# Interface mutations in a minibinder against a bacterial DUF6892 domain-containing protein

The starting design was a helical minibinder of 63 residues that lay against its target, a bacterial DUF6892 domain-containing protein, mainly through helices 1 and 4.

Target sequence: MKGEKIEFTDFNFKLAIIEELMYIKELIQPKFDIFEFVDSYKEREIDVEKEGYKAIPEAIEYFKELKIDKKFATEITQIYQDGGNDIYMNITPYWDGEDDSFNIEVYDDIKHFPNLKKMTLFSNDPKVYENLKLQGIDAVPL

Starting design: NILRAIANYLERKGFFKEAEEVREILESGDETKEKLRKIYDILKDIDFSHPLLKRYLEKRINQ

On helix 1, binder Ile2 touched target Gly84 and Met89, Asn8 hydrogen-bonded to target Tyr80 and Asp82, and Arg12 formed a salt bridge with target Glu20. The binder's loop residue His50 hydrogen-bonded to target Gly84 and Asp86. On helix 4, Leu52, Leu53 and Tyr56 gathered around target Met89, while Arg55 and Lys59 paired with target Glu49.

All structures and effects on binding were computed, not measured. Each candidate was made from, and compared with, the best design so far, called the parent.

## 1. L52P

L52P was predicted to improve binding greatly and was carried forward. Near the start of helix 4, Leu52 had contacted target Ile34, Phe35, Met89 and Asn90, and proline kept all but Ile34. Binder Tyr9 and Pro51 gained contacts with target Asp86 and Asp33, respectively, although His50 lost its hydrogen bond to target Asp86. Proline is well tolerated in a helix's first turn, and its rigidity may have steadied this segment.

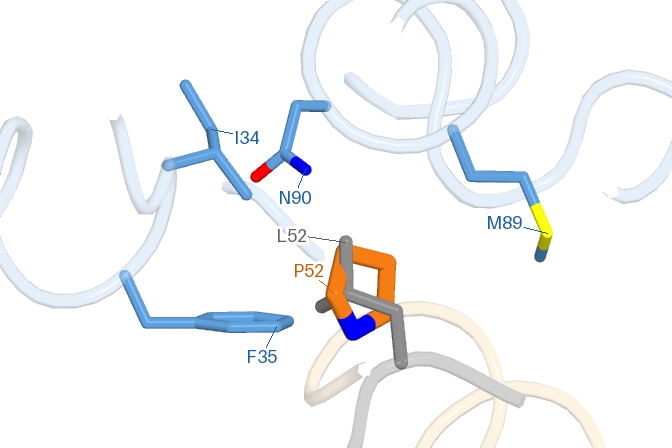
L52P with target Ile34, Phe35, Met89 and Asn90, showing the old side chain in gray, the new one in orange and target residues in blue. The close-ups each come from a single predicted structure, whose polar contacts are dashed; a bond that most other predictions lack is treated as absent in the text.

## 2. R4F and H50R

Together, R4F and H50R were predicted to weaken binding sharply, and the complex could not be modelled reliably. In the parent, Arg4 on helix 1 formed a salt bridge with target Asp82, which phenylalanine cannot do. His50 bonded to the target's Gly84 backbone and lay against its Asp86 and Met89. Either substitution could have been responsible.

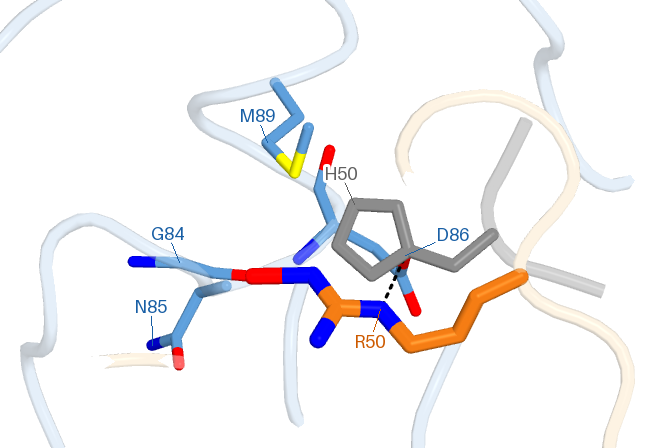
H50R with target Gly84, Asn85, Asp86 and Met89.

## 3. H50R and K59H

The candidate carrying H50R and K59H was expected to be a much weaker binder. Arg50 touched target Tyr23 and Asp86 but lacked histidine's contacts with target Gly84 and Met89. On helix 4, His59 replaced the salt bridge to target Glu49 with a hydrogen bond and kept target Tyr53 and Tyr94. Binder Pro52 lost target Phe35 and Asn90, suggesting that the longer arginine had unsettled the neighboring helix, though its effect was not isolated.

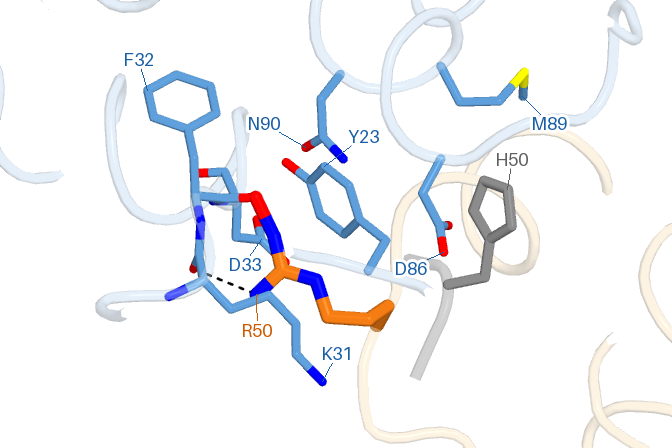
H50R with nearby target residues, including Tyr23, Asp86 and Met89.

## 4. K13R and H50A

Combining K13R with H50A was predicted to impair binding severely. Lys13, on helix 1, had bonded to the target's Tyr23 backbone and paired with its Glu26; arginine instead formed salt bridges with target Glu19 and Asp86 and touched Ile24. Ala50 only grazed target Asp86. The new charge pairs may have been poor compensation for the lost backbone hydrogen bonds at both positions.

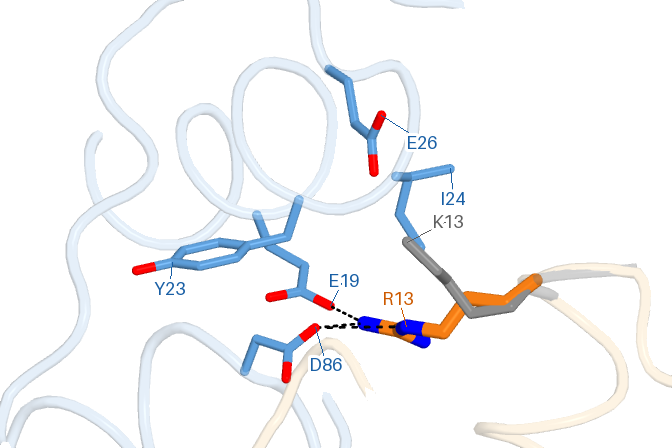
K13R with target Glu19, Tyr23, Ile24, Glu26 and Asp86.

## 5. L53I

L53I was predicted to weaken binding greatly. Both side chains touched target Met89 from helix 4, but binder Pro52 lost target Asn90 and binder Tyr56 lost target Tyr94. Isoleucine branches closer to the backbone than leucine, which may have shifted how the helix sat.

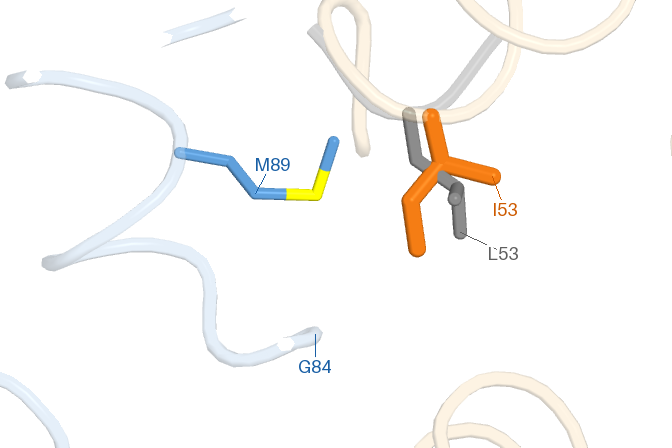
L53I with target Gly84 and Met89.

## 6. K13A

With K13A alone, the design was expected to be a far weaker binder, and its placement on the target was uncertain. Alanine could supply neither the hydrogen bond to the target's Tyr23 backbone nor the salt bridge to its Glu26, suggesting that lysine's amino group helped anchor helix 1.

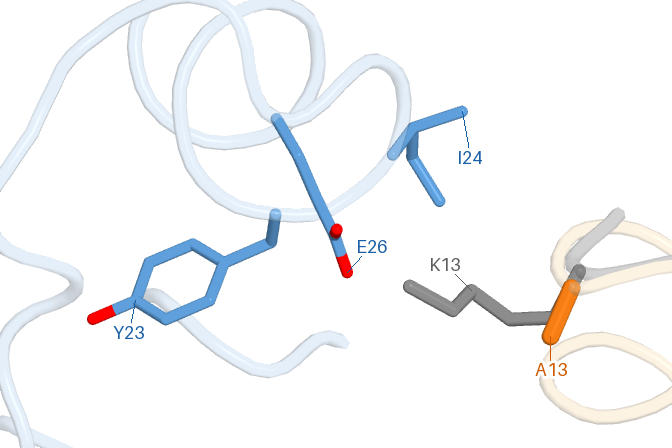
K13A laid onto the parent's pose, with target Tyr23, Ile24 and Glu26.

## 7. R12S and L53K

R12S with L53K was predicted to impair binding heavily, and no dependable binding mode emerged. Arg12 had paired with target Glu20 while lying along target Ile24 and Tyr80, a span that serine is too short to cover. Lys53 put a charge where leucine had met the nonpolar target Met89. Both changes plausibly contributed.

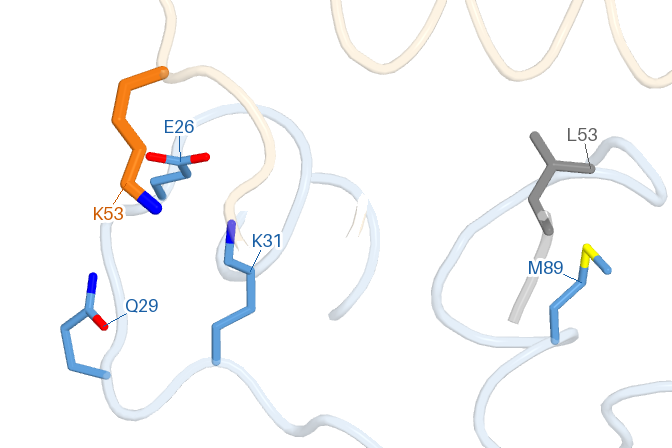
L53K laid onto the parent's pose, with target Glu26, Gln29, Lys31 and Met89.

## 8. I2L and L53I

The pair I2L and L53I was predicted to weaken binding substantially. Both positions still touched target Met89, but binder Tyr56 no longer did, and binder Pro52 lost target Asn90. L53I alone had already incurred a large predicted penalty, so little could be concluded about I2L.

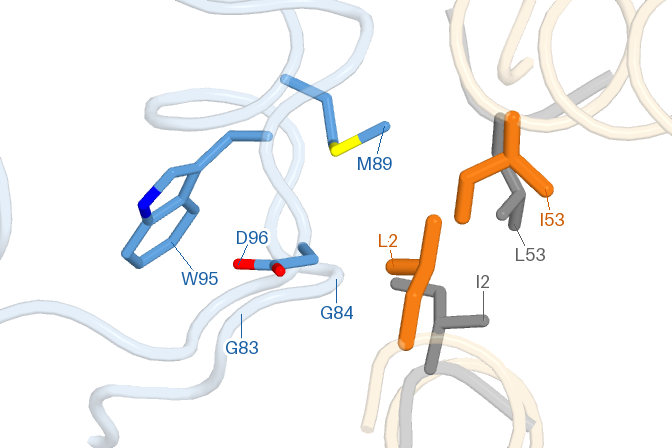
I2L and L53I with target Gly83, Gly84, Met89, Trp95 and Asp96.

## 9. L26A and H50K

L26A and H50K gave a candidate expected to be a much weaker binder, with no reliable pose. Leu26, on helix 2, had made no persistent target contact, though shortening it could have loosened the binder's fold. Lys50 replaced the compact ring that had fitted against target Gly84, Asp86 and Met89 with a flexible chain. The two effects could not be separated.

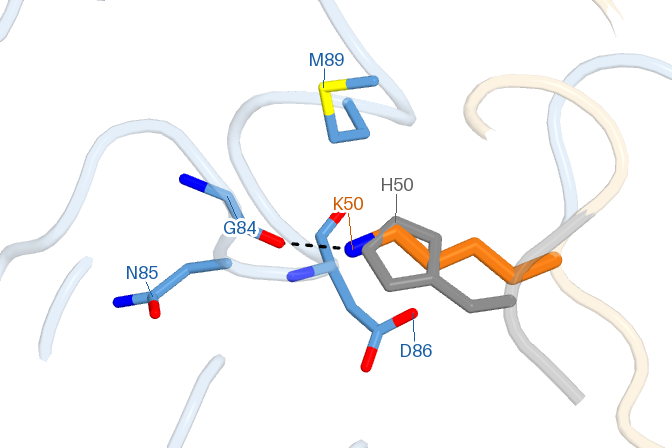
H50K with target Gly84, Asn85, Asp86 and Met89.

## 10. R4K and R12L

Introducing R4K and R12L was predicted to impair binding strongly and left the arrangement of the complex unresolved. Lys4 preserved the charge that had paired with target Asp82, whereas Leu12 could not pair with target Glu20. The latter seemed the likelier cause, but neither mutation was tested alone.

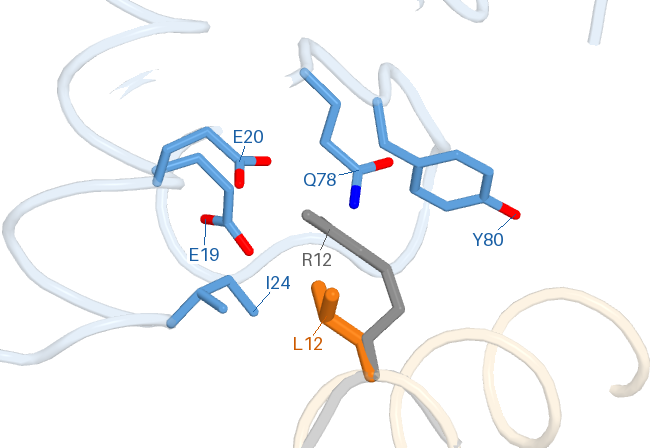
R12L laid onto the parent's pose, with target Glu19, Glu20, Ile24, Gln78 and Tyr80.

## 11. A5S and K59H

A5S together with K59H was predicted to strengthen binding, and this candidate became the parent. On helix 1, Ala5 had only brushed target Asp82 and Gly84; serine rested against Asp82 and hydrogen-bonded to the Gly84 backbone. His59 again exchanged the salt bridge to target Glu49 for a hydrogen bond. Binder Ile2 gained target Gly83 and Asp96, while Arg4 lost its salt bridge to target Asp82. A small hydroxyl plausibly suited the target's glycine loop, but the gain belonged to the pair.

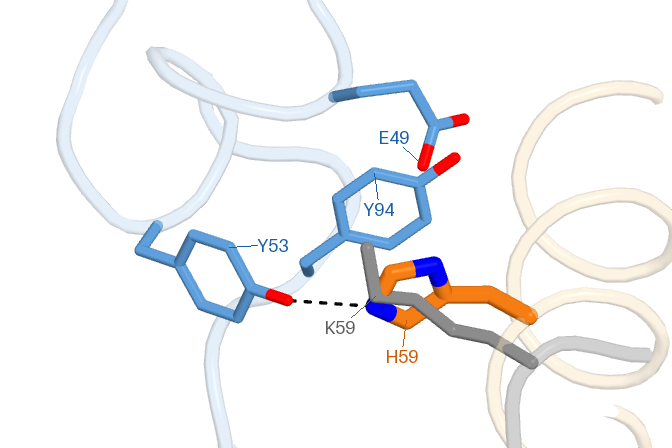
K59H with target Glu49, Tyr53 and Tyr94.

## 12. L53F and R55E

L53F plus R55E was predicted to weaken binding considerably. Phe53 kept target Met89 and reached target Gly84, and Glu55, like arginine, lay against target Phe35. However, binder His50 lost its bond to the target's Gly84 backbone, and binder Tyr9 lost target Asp86. The larger ring may have crowded His50, and the charge reversal may have suited this acidic surface poorly.

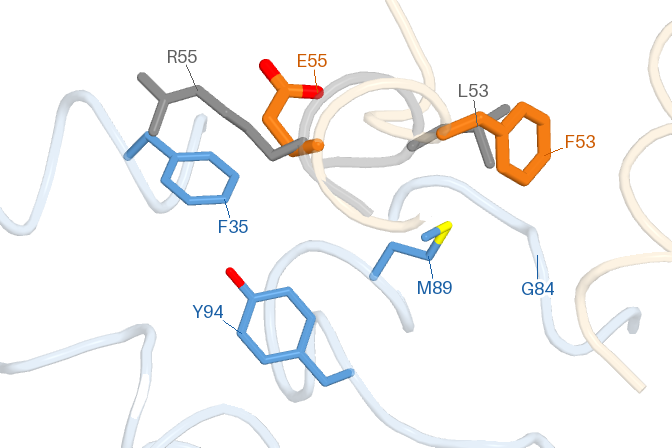
R55E and L53F with target Phe35, Gly84, Met89 and Tyr94.

## 13. D30L and S49D

With the loop mutations D30L and S49D, the candidate was expected to be a stronger binder, and both were kept. Position 30 had no lasting target contact before or after. Ser49 had only skimmed target Asp86, whereas aspartate formed a salt bridge with target Lys31, despite lying near the like-charged target Glu26. Binder Tyr9 gained contacts with target Glu19 and Ile24, including a hydrogen bond to Glu19. The new charge pair offered a likely explanation, although D30L may also have contributed.

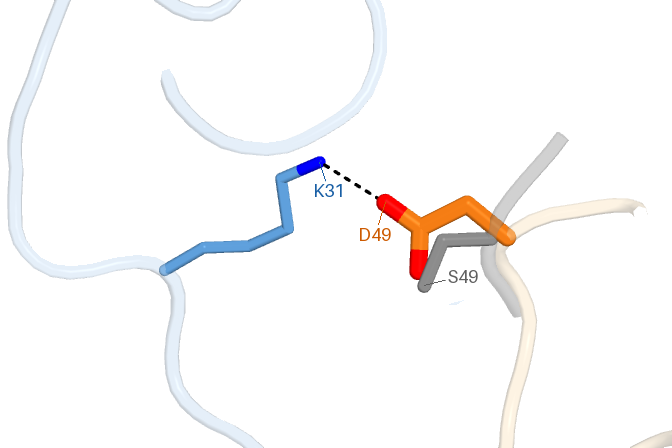
S49D with target Lys31.

## 14. P51A

P51A was predicted to impair binding markedly. At the start of helix 4, proline had rested against target Asp33, while alanine made only glancing contact with target Asp33 and Phe35. Binder Tyr9 lost target Glu19 and Ile24, though Lys13 regained its salt bridge to target Glu26. The proline ring probably supplied both contact surface and backbone rigidity.

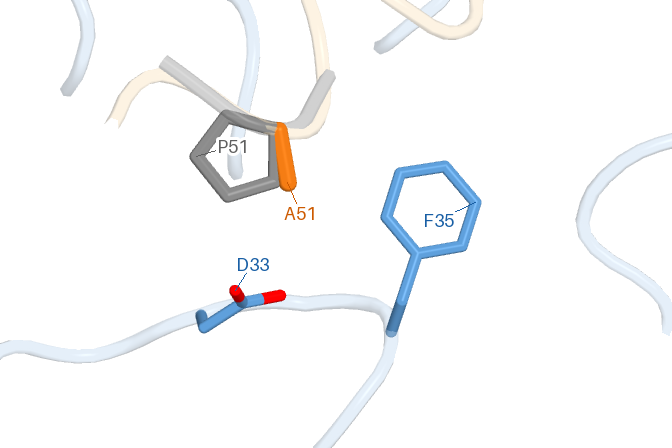
P51A with target Asp33 and Phe35.

## 15. K13R and L53I

The candidate with K13R and L53I was expected to be a weaker binder. In this parent, Lys13 engaged the target's Tyr23 backbone, Ile24 and Asp86; arginine held no consistent contact. Ile53 only grazed target Gly84 and Met89, and binder Asn8 lost its hydrogen bond to target Tyr80. Preserving charge and hydrophobicity was apparently not enough to preserve the fit.

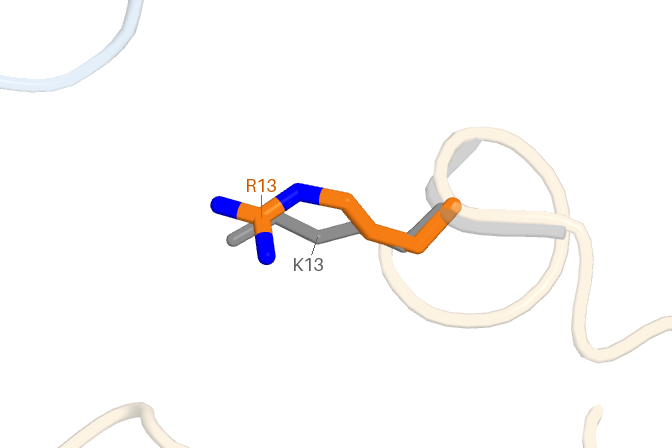
K13R, with the parent laid onto the new pose and no target residue close enough to be drawn.

## 16. L53I

L53I alone was predicted to weaken binding relative to the current parent. Isoleucine lost target Met89 and only brushed target Gly84. Binder Asn1 and Ile2 gained contacts with target Asp96 and Trp95, respectively, but the hydrogen bonds from binder Asn8 to target Tyr80 and binder Tyr9 to target Glu19 disappeared. Leucine's shape again appeared to seat the binder better.

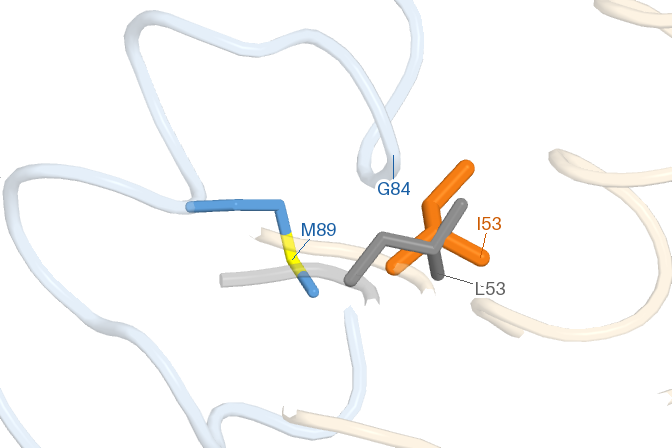
L53I with target Gly84 and Met89.

## 17. R60M

R60M was predicted to impair binding, although neither side chain at this helix 4 position consistently touched the target. Binder His59 regained a hydrogen bond to target Glu49, while Tyr9 lost target Glu19 and Ile24. The effect was presumably indirect, perhaps reflecting less positive charge near an acidic target.

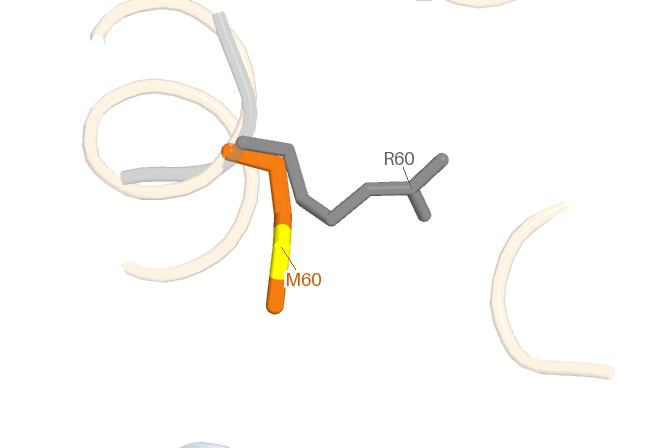
R60M, with no target residue close enough to be drawn.

## 18. T32E and R60M

Pairing T32E, on helix 3, with R60M was predicted to weaken binding. Neither position engaged the target persistently before or after, so contacts did not explain the result. R60M had been unfavorable alone, leaving the role of T32E unclear.

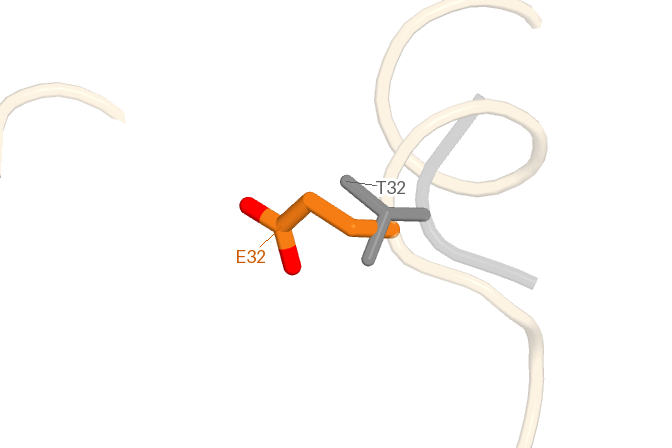
T32E, with no target residue close enough to be drawn.

## Final design and the target's preferences

The best design was candidate 13, carrying A5S, D30L, S49D, L52P and K59H. It was expected to be a much stronger binder than the starting design, and its interface was modelled with confidence.

Final design: NILRSIANYLERKGFFKEAEEVREILESGLETKEKLRKIYDILKDIDFDHPPLKRYLEHRINQ

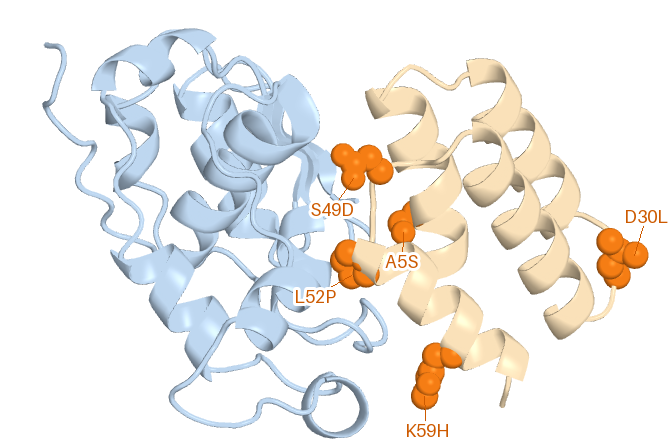
The final complex, with the target in pale blue, the binder in pale orange and side chains that differ from the start as orange spheres.

The predictions favored a close, largely nonpolar fit around target Met89, supplied by binder Ile2, Pro52, Leu53 and Tyr56. Single mutations supported proline at positions 51 and 52 and leucine over isoleucine at 53. His50 linked this patch to target Gly84 and Asp86, and every candidate replacing it fared much worse, though always with a second mutation.

On helix 1, the favored design offered hydrogen-bonding and basic side chains: Ser5 for the target's Gly84 backbone, Asn8 for target Tyr80 and Asp82, Tyr9 for target Glu19 and Asp86, Arg12 for target Glu20, and Lys13 for the target's Tyr23 backbone and Asp86. At the edges, binder Asp49 met target Lys31, and binder His59 met target Tyr53 and Tyr94. Ser5, Asp49 and His59 were supported only as members of pairs.

The predictions argued against shortening binder Lys13, removing the Pro51 ring, adding a β-branch at position 53 or replacing Arg60 with methionine. Less directly, they disfavored bulk or charge at position 53, uncharged residues at position 12 and any of the tested substitutes for His50.